# Shaping a minibinder for a TnsA endonuclease domain protein

The target is a TnsA endonuclease N-terminal domain-containing protein from a Gammaproteobacteria bacterium. Its binding site spans helices, strands and loops, mixing aromatic and charged side chains.

Target sequence: MASKFHQSFFHPNNPKKYVGKGSIKMRSSWETTFAMFCDNDPNVLEWASESIRIPYFNPLTRKKTTYVPDFLVRYKDARGKEVVELVEIKPYKQSVFEGRQNQKQKEVVAVNHAKWKAAQMFCKAKGIQFRVVTEKELYRK

Starting binder, a helical protein of 93 residues: EEEEEDETERERRAREREEKRMMLAAAAHHYYRTHGPNSKEELIQYQLQVYGLFGEKDLKEIEKELRKLDKKELERKMRRYFRKQFRKLDREQ

Modelled complex:
Amino acid sequence: MASKFHQSFFHPNNPKKYVGKGSIKMRSSWETTFAMFCDNDPNVLEWASESIRIPYFNPLTRKKTTYVPDFLVRYKDARGKEVVELVEIKPYKQSVFEGRQNQKQKEVVAVNHAKWKAAQMFCKAKGIQFRVVTEKELYRK
Amino acid sequence: EEEEEDETERERRAREREEKRMMLAAAAHHYYRTHGPNSKEELIQYQLQVYGLFGEKDLKEIEKELRKLDKKELERKMRRYFRKQFRKLDREQ
């Protein structure tokens, strides 16, 4: 069973699967949930939290900075194939331009798109997959 | 009694709903990415973990009921659970 020390630190039941460095800090309940399933799922072979730093250009500040995606996971997929995936977990409304969005909401989406474009390029160069996980996962069959 | 909710209380509930939606999304991602080839026992343990996260009671009794189901029935039950929980959170929006 995964650790109950949310908010600040996550303590895995299977620490050998964790390949990140140092303590494991969680910044949200859904990140803790994702980590709990990585730790417990026998099809997850290795995982790390906030392990990859990716440079990108922030279109609002007009400065180069870094993006740290939520998780890096090596796992066996539903067909038994080994996959390495860089994962960002984000509410859908912060991932697309749509509907009635005020200026601040549009700015959040614009920054996210800049981050994810850089992450897609990084992942392509490394031969790994990049995925943004939203609540749309709940509609899969 | 519930004439009008406190604005702070409404904001708190909205944050809690968003958190639960994203917890469901994280759980569903793992389920649909990794659990397809799992054994019946692995599916039961996964489903109990999800139920515990969302506050279901009497997990030992639920486990007994899950053990009566075949693998396809377990998968169908888990999909229905995700949809049910999401609809509940969506309606409270």
């Amino acid at each position: 069973m995964a650790s109950k020390f949310h908010q600040s630190f996550f303590h895995p039941n299977n620490p050998k699967k964790y390949v990140g460095k140092g303590s494991i800090k969680m910044r949200s309940s859904w990140e803790t949930t994702f980590a709990m399933f990585c730790d417990n799922d026998p099809n997850v072979l290795e995982w790390a939290s906030e392990s990859i730093r990716i440079p990108y250009f922030n279109p609002l500040t007009r400065k180069k900075t870094t993006y740290v995606p939520d998780f890096l996971v090596r796992y066996k997929d539903a067909r038994g194939k080994e996959v390495v995936e860089l994962v960002e977990i984000k509410p859908y409304k912060q991932s697309v331009f749509e509907g009635r969005q005020n200026q601040k909401q549009k700015e959040v989406v614009a920054v996210n798109h800049a981050k994810w474009k850089a992450a897609q390029m990084f992942c392509k160069a490394k031969g790994i997959q990049f995925r943004v996980v939203t609540e749309k996962e709940l509609y899969r069959k | 009694e519930e004439e009008e909710e406190d604005e702070t209380e409404r904001e708190r509930r909205a944050r809690e709903r968003e958190e639960k939606r994203m917890m469901l999304a994280a759980a569903a991602h793992h389920y649909y990415r990794t659990h397809g080839p799992n054994s019946k026992e692995e599916l039961i343990q996964y489903q109990l973990q999800v139920y515990g996260l969302f506050g279901e009671k009497d997990l030992k009794e639920i486990e007994k009921e899950l053990r009566k189901l075949d693998k396809k029935e377990l998968e169908r039950k888990m999909r229905r659970y995700f949809r049910k929980q999401f609809r509940k959170l969506d309606r409270e929006q």

All structures and changes in binding described here come from computation, not experiment. Each round mutates the binder, starting from the running best.

## 1. M23Y + R33H

Binder Met23 lies against target Ser29, Trp30 and Thr33, while binder Arg33 hydrogen-bonds to target Tyr75. What happens when both become rings?

Predicted binding is reduced, and the starting design stays. No reliable pose emerges to show which mutation is responsible.

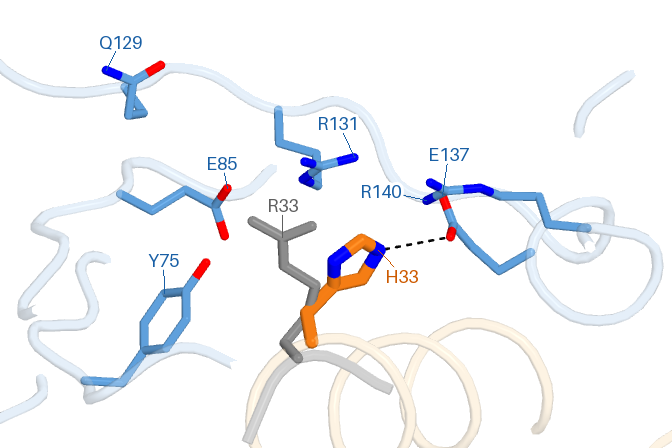
R33H near target Tyr75 and Arg131, with the old side chain gray, the new one orange and target residues blue. Here and below, any dashes link polar atoms that lie close in one sampled model; the description keeps to bonds found in a majority of the models.

## 2. R21S + A26L + N38Q

Binder Arg21 grazes target Glu135, Ala26 rests on target Thr33 and Phe34, and Asn38 hydrogen-bonds to target Asn43. How do serine, leucine and glutamine compare?

The variant is predicted to bind far worse and is dropped. Its placement is uncertain, leaving the cause open.

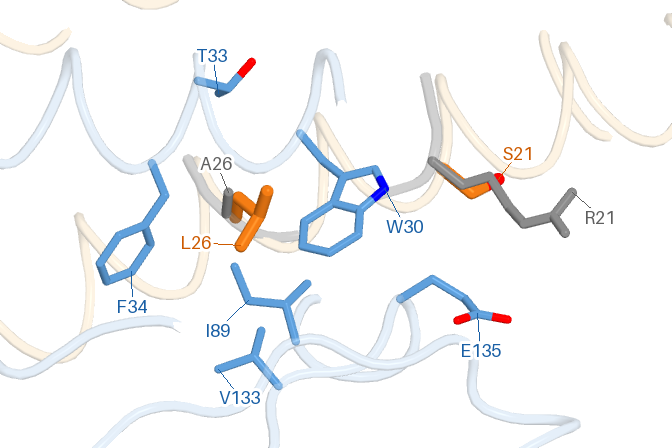
A26L and R21S near target Thr33, Phe34 and Glu135.

## 3. M23W + P37M

Binder Met23 touches target Trp30 and its neighbors, and Pro37, ending the first helix, meets target Ala78. What do larger side chains do here?

They reduce predicted binding and are discarded. Crowding is possible, but there is no dependable pose to confirm it.

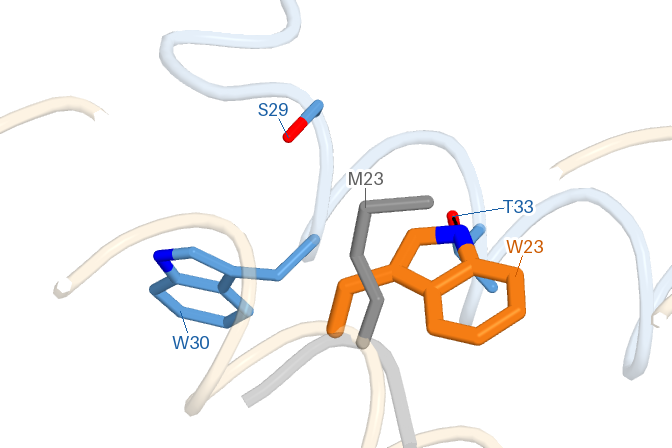
M23W beside target Ser29, Trp30 and Thr33.

## 4. R21M

Binder Arg21 only brushes target Glu135. What comes of trading its positive charge for methionine?

Predicted binding improves, giving a new running best. Binder Met21 and Met22 both settle against Glu135, though Met23 leaves target Thr33. A flexible nonpolar chain probably covers the glutamate's carbon stem better than arginine does.

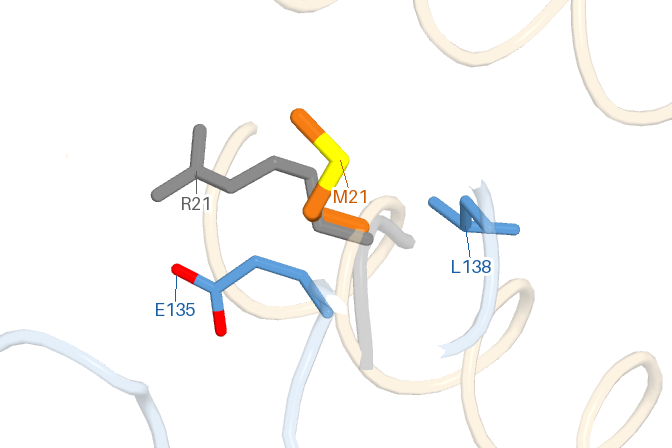
R21M beside target Glu135 and Leu138.

## 5. M23I + Y32N

Binder Met23 now touches target Ser29 and Trp30, and Tyr32 lies against target Arg140, hydrogen-bonding to its backbone. How do isoleucine and asparagine fare?

The pair is predicted to bind worse and is set aside. Binder Ile23 regains target Thr33, but Asn32 exchanges the Arg140 interactions for contact with target Lys141. The lost hydrogen bond may outweigh the added packing.

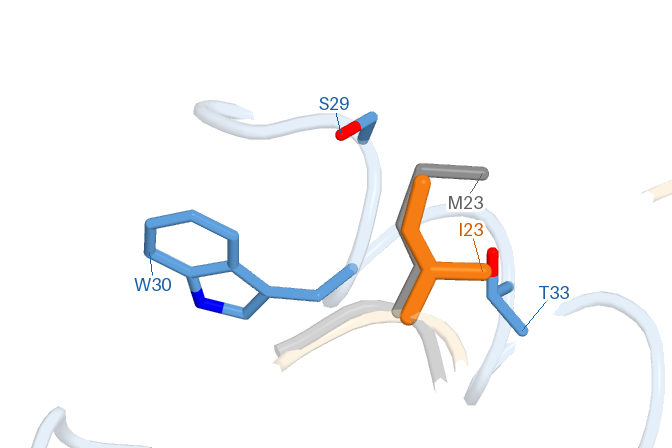
M23I beside target Ser29, Trp30 and Thr33.

## 6. E3S + A27N + P37W

Binder Glu3 has no steady partner, Ala27 sits on target Phe37, and Pro37 meets target Ala78. What follows from changing all three?

Predicted binding is reduced, so none is kept. Binder Asn27 still touches target Phe37, but the pose shifts and Trp37 lands on target Phe37 and Asn40. Contacts gained elsewhere may not repay the losses, which include binder Asn38's hydrogen bond to target Asn43.

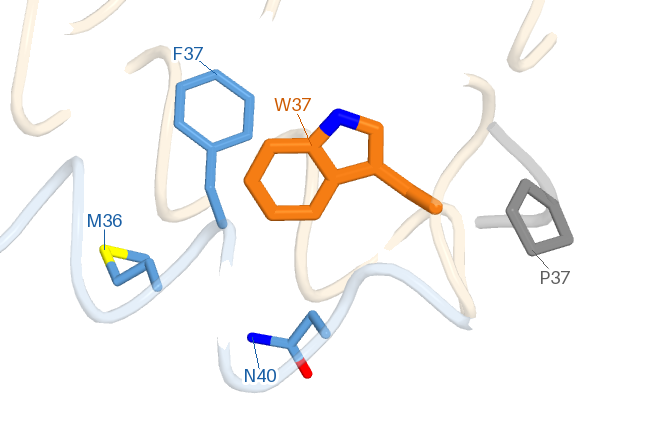
P37W near target Phe37 and Asn40, with the old binder laid onto the new pose.

## 7. A26I + P37V

Binder Ala26 contacts target Thr33 and Phe34, and Pro37 contacts target Ala78. Do branched nonpolar side chains suit these spots?

Predicted binding improves, and both carry forward. Binder Ile26 adds target Trp30 and Ile89, while Val37 adds target Asn43 and Asp77; binder Met23 loses its contacts. Isoleucine plausibly fills a hydrophobic hollow. Leucine's result in round 2 could reflect its different shape or its companion mutations.

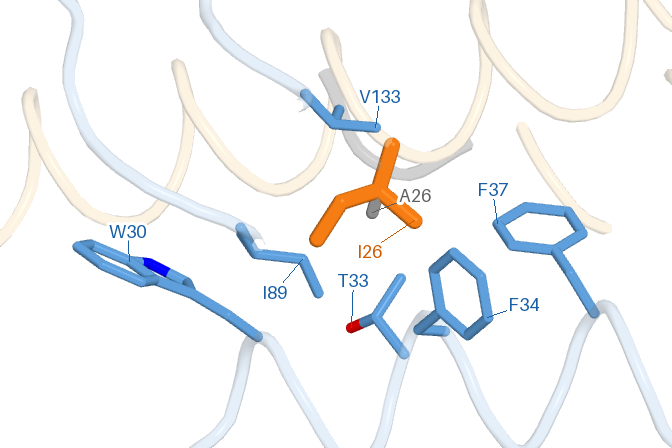
A26I among target Trp30, Thr33, Phe34 and Ile89.

## 8. A25E

Binder Ala25 lightly touches the target stretch from Val133 to Leu138. What does a glutamate do there?

Predicted binding falls sharply, so alanine stays. Binder Glu25 gains a salt bridge to target Arg140 and a hydrogen bond to the backbone of target Glu137, yet presses against both Glu135 and Glu137. Wedging an acid among acids likely costs more than those bonds return, and binder Leu24 also loses target Leu138.

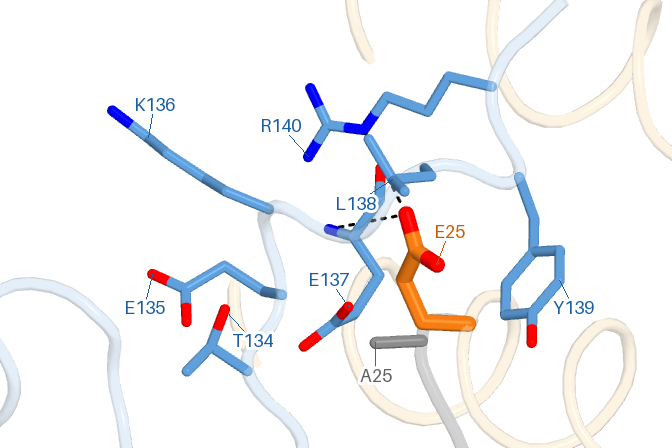
A25E among target Glu135, Glu137 and Arg140.

## 9. E19D + N38M

Binder Glu19 hydrogen-bonds to target Ser29, and Asn38 to target Asn43. What if the first is shortened and the second made nonpolar?

This design is predicted to bind better and becomes the running best. Binder Asp19 hydrogen-bonds to target Trp30, while Met38 only skims target Asp41 and Asn43. The shorter acid may be well placed for the tryptophan, though its effect is not isolated.

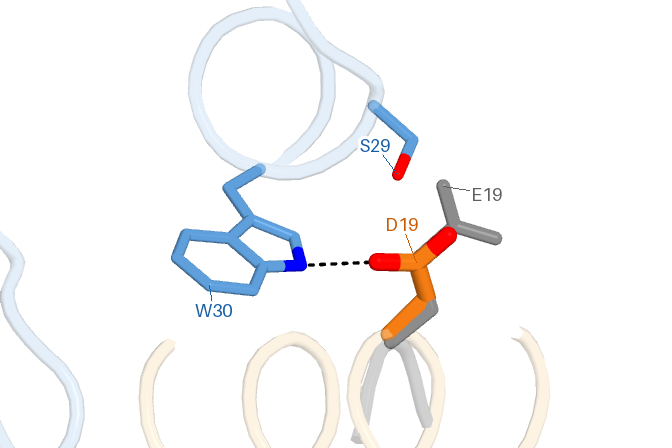
E19D beside target Ser29 and Trp30.

## 10. H29K + F86W

Binder His29 lies against target Arg131, Val133 and Glu137, and Phe86, in the fourth helix, touches target Leu138. How does the site receive lysine and tryptophan?

Predicted binding is greatly reduced, and both are dropped. Binder Trp86 adds target Tyr139, but Lys29 brings positive charge near target Arg131, and Thr34 loses its hydrogen bond to target Asp41. Repulsion is a likely contributor.

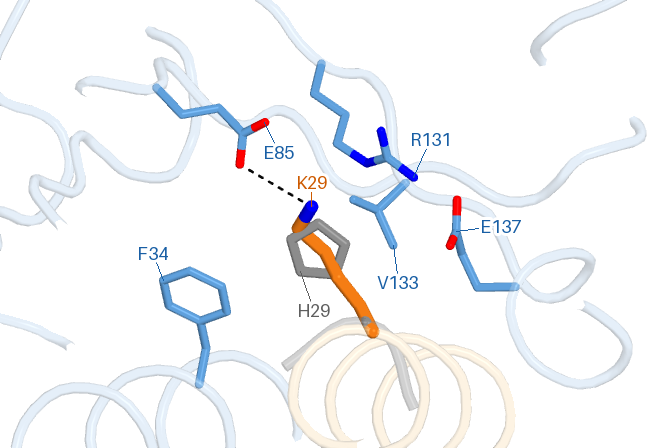
H29K near target Arg131, Val133 and Glu137.

## 11. H29A + Y32R + F86L

Binder His29 and Phe86 have those same partners, while Tyr32 now just grazes target Glu137. What about alanine at 29, arginine at 32 and leucine at 86?

Together they improve predicted binding and are kept. Binder Arg32 forms a salt bridge with target Glu137 and hydrogen-bonds to its backbone, despite lying near target Arg140. Binder Ala29 clears target Arg131, and Leu86 touches target Leu138 and Tyr139. The charge pair and relief of crowding may both contribute.

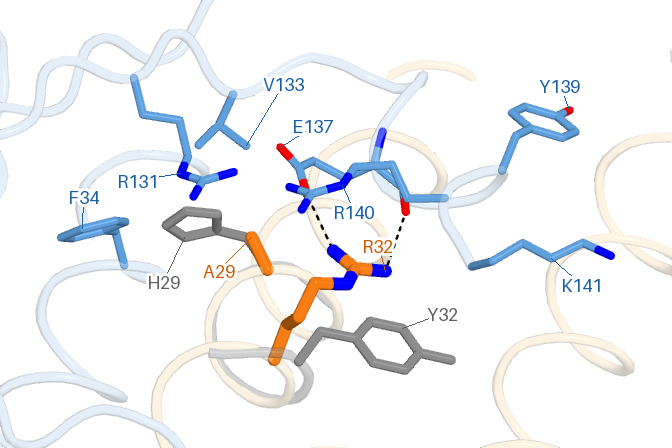
H29A and Y32R near target Arg131, Glu137 and Arg140.

## 12. E1Q

Glu1, at the binder's tip, has no lasting target contact. Does its charge matter?

Predicted binding is essentially unchanged, and the running best stands. Glutamine finds no partner either, presumably being too far from the site.

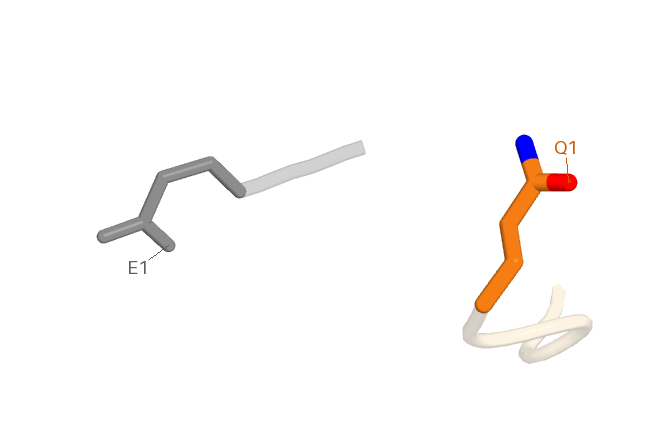
E1Q, with the old binder laid onto the new pose and no target residue close enough to draw.

## 13. M22W + M38H + D90Y

Binder Met22 nestles against target Trp30, Thr134 and Glu135. Binder Met38 skims target Asp41 and Asn43, and Asp90 brushes target Tyr139. What do three aromatic replacements bring?

Predicted binding is much weaker, and none is retained. Binder Trp22 adds target Ile89, Lys90 and Pro91, while His38 and Tyr90 hydrogen-bond to target Asp41 and Tyr139, respectively. However, binder Ala25 loses target Glu135 and Ala29 loses target Val133, suggesting that added bulk unseats the helix.

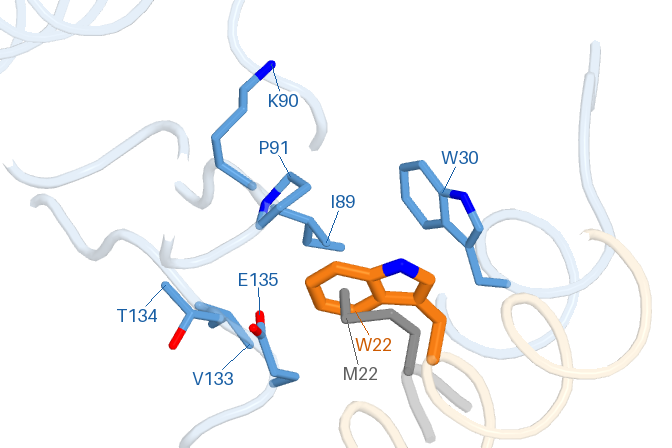
M22W among target Trp30, Ile89, Pro91 and Glu135.

## 14. M22L + A25K + Q49W

Binder Met22 sits between target Trp30 and Glu135, Ala25 meets target Glu135 and Leu138, and Gln49 touches target Asn40. How do leucine, lysine and tryptophan perform?

The trio is predicted to bind far worse and is discarded, with no trustworthy pose. As in round 8, position 25 may lack room for a long charged chain, though the other mutations could contribute.

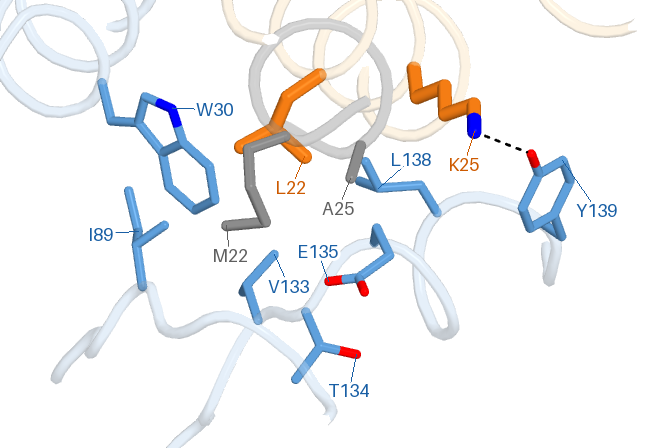
M22L and A25K near target Trp30, Glu135 and Leu138.

## 15. D90E

Binder Asp90 scarcely reaches target Tyr139. What does one more carbon do?

Predicted binding stays about level, so aspartate remains. Binder Glu90 hydrogen-bonds to the tyrosine, while Arg33 loses a backbone hydrogen bond with target Ala78. The two changes may cancel.

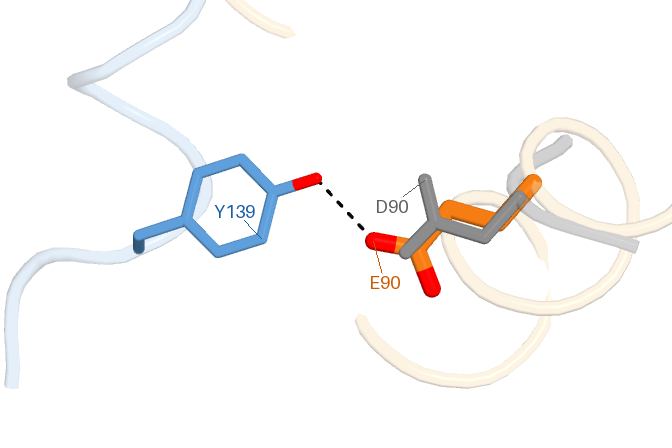
D90E beside target Tyr139.

## 16. M22S + A25E + E42K

Binder Met22 and Ala25 both contact target Glu135. Binder Glu42, in the second helix, sits near target Asp41, touches Pro42 and hydrogen-bonds to Asn43. What if its charge is reversed, alongside serine at 22 and glutamate at 25?

Predicted binding drops steeply, and the running best holds. No clear pose is found. A25E has a large predicted cost alone, so this says little about its companions.

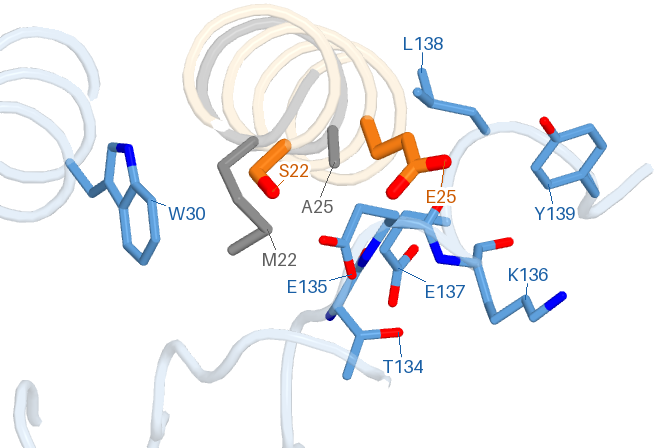
M22S and A25E near target Trp30, Glu135 and Glu137, with the variant laid onto the earlier design's pose.

## 17. E1Q + G36A

Binder Glu1 has no steady contact, and Gly36 grazes target Ala78. What comes of a neutral tip and an added methyl group?

Predicted binding hardly moves, and neither is adopted. Binder Ala36 rests on Ala78, but binder Arg33 loses its backbone hydrogen bond there, perhaps offsetting the gain.

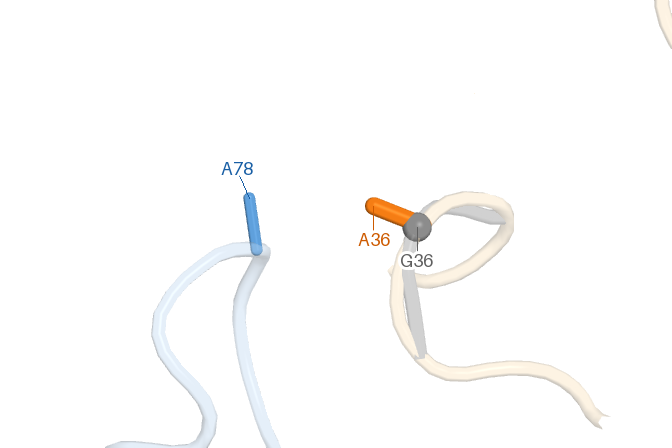
G36A beside target Ala78.

## 18. E18Q + Q49F + L53Y

Binder Glu18 lies near the like-charged target Glu135, Gln49 touches target Asn40, and Leu53 covers target Met36 and Phe37. How do an amide and two rings compare?

The variant is predicted to bind worse and is not kept. Binder Gln18 hydrogen-bonds to target Glu135, Tyr53 does so to target Thr33, and Phe49 adds target Met36 and Phe37. Binder Arg33 and Val37 lose some packing, but the contacts do not clearly explain the result.

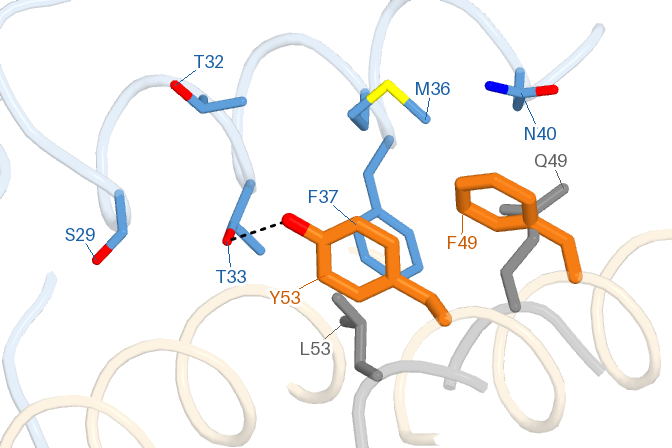
L53Y and Q49F near target Thr33, Met36, Phe37 and Asn40.

## What the predictions favor

The best design comes from round 11 and is predicted to bind far better than the start. It carries E19D + R21M + A26I + H29A + Y32R + P37V + N38M + F86L.

Final sequence: EEEEEDETERERRAREREDKMMMLAIAAAHYRRTHGVMSKEELIQYQLQVYGLFGEKDLKEIEKELRKLDKKELERKMRRYFRKQLRKLDREQ

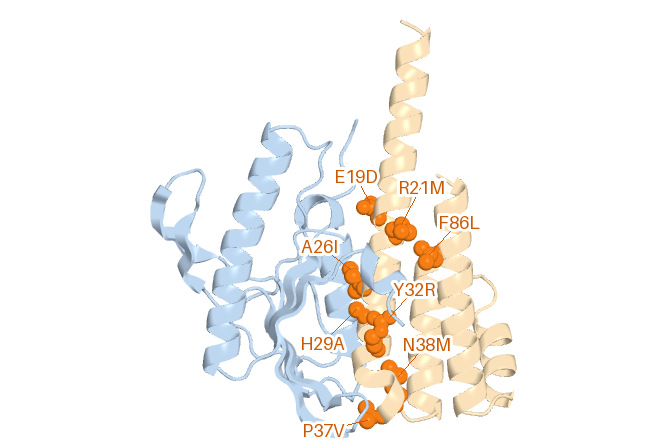
The final complex, with the target pale blue, the binder pale orange and side chains that differ from the start as orange spheres.

The binder's first helix carries most of the modelled interface. The predictions favor a nonpolar center: methionines at 21 and 22 against target Glu135, isoleucine at 26 among target Trp30, Phe34 and Ile89, and small alanines at 25 and 29. On either side, binder Ala27, Tyr46, Val50 and Leu53 cover target Phe37, while binder Leu24 and Leu86 cover target Leu138.

Around that center, they favor binder Asp19 bonding to target Trp30, Arg32 pairing with target Glu137, and a compact Val37 by target Ala78. Binder His30 and Thr34 hydrogen-bond to target Asp41, and Arg33 pairs with target Glu85. Among the retained mutations, only R21M is tested alone.

Above all, the predictions discourage a long charged side chain at binder position 25. With less certainty, since the mutations come in groups, they also argue against lysine at 29, large residues at 37, and replacing Met22 or Met23. They favor side chains that keep the helix closely seated over bulk that merely adds contacts.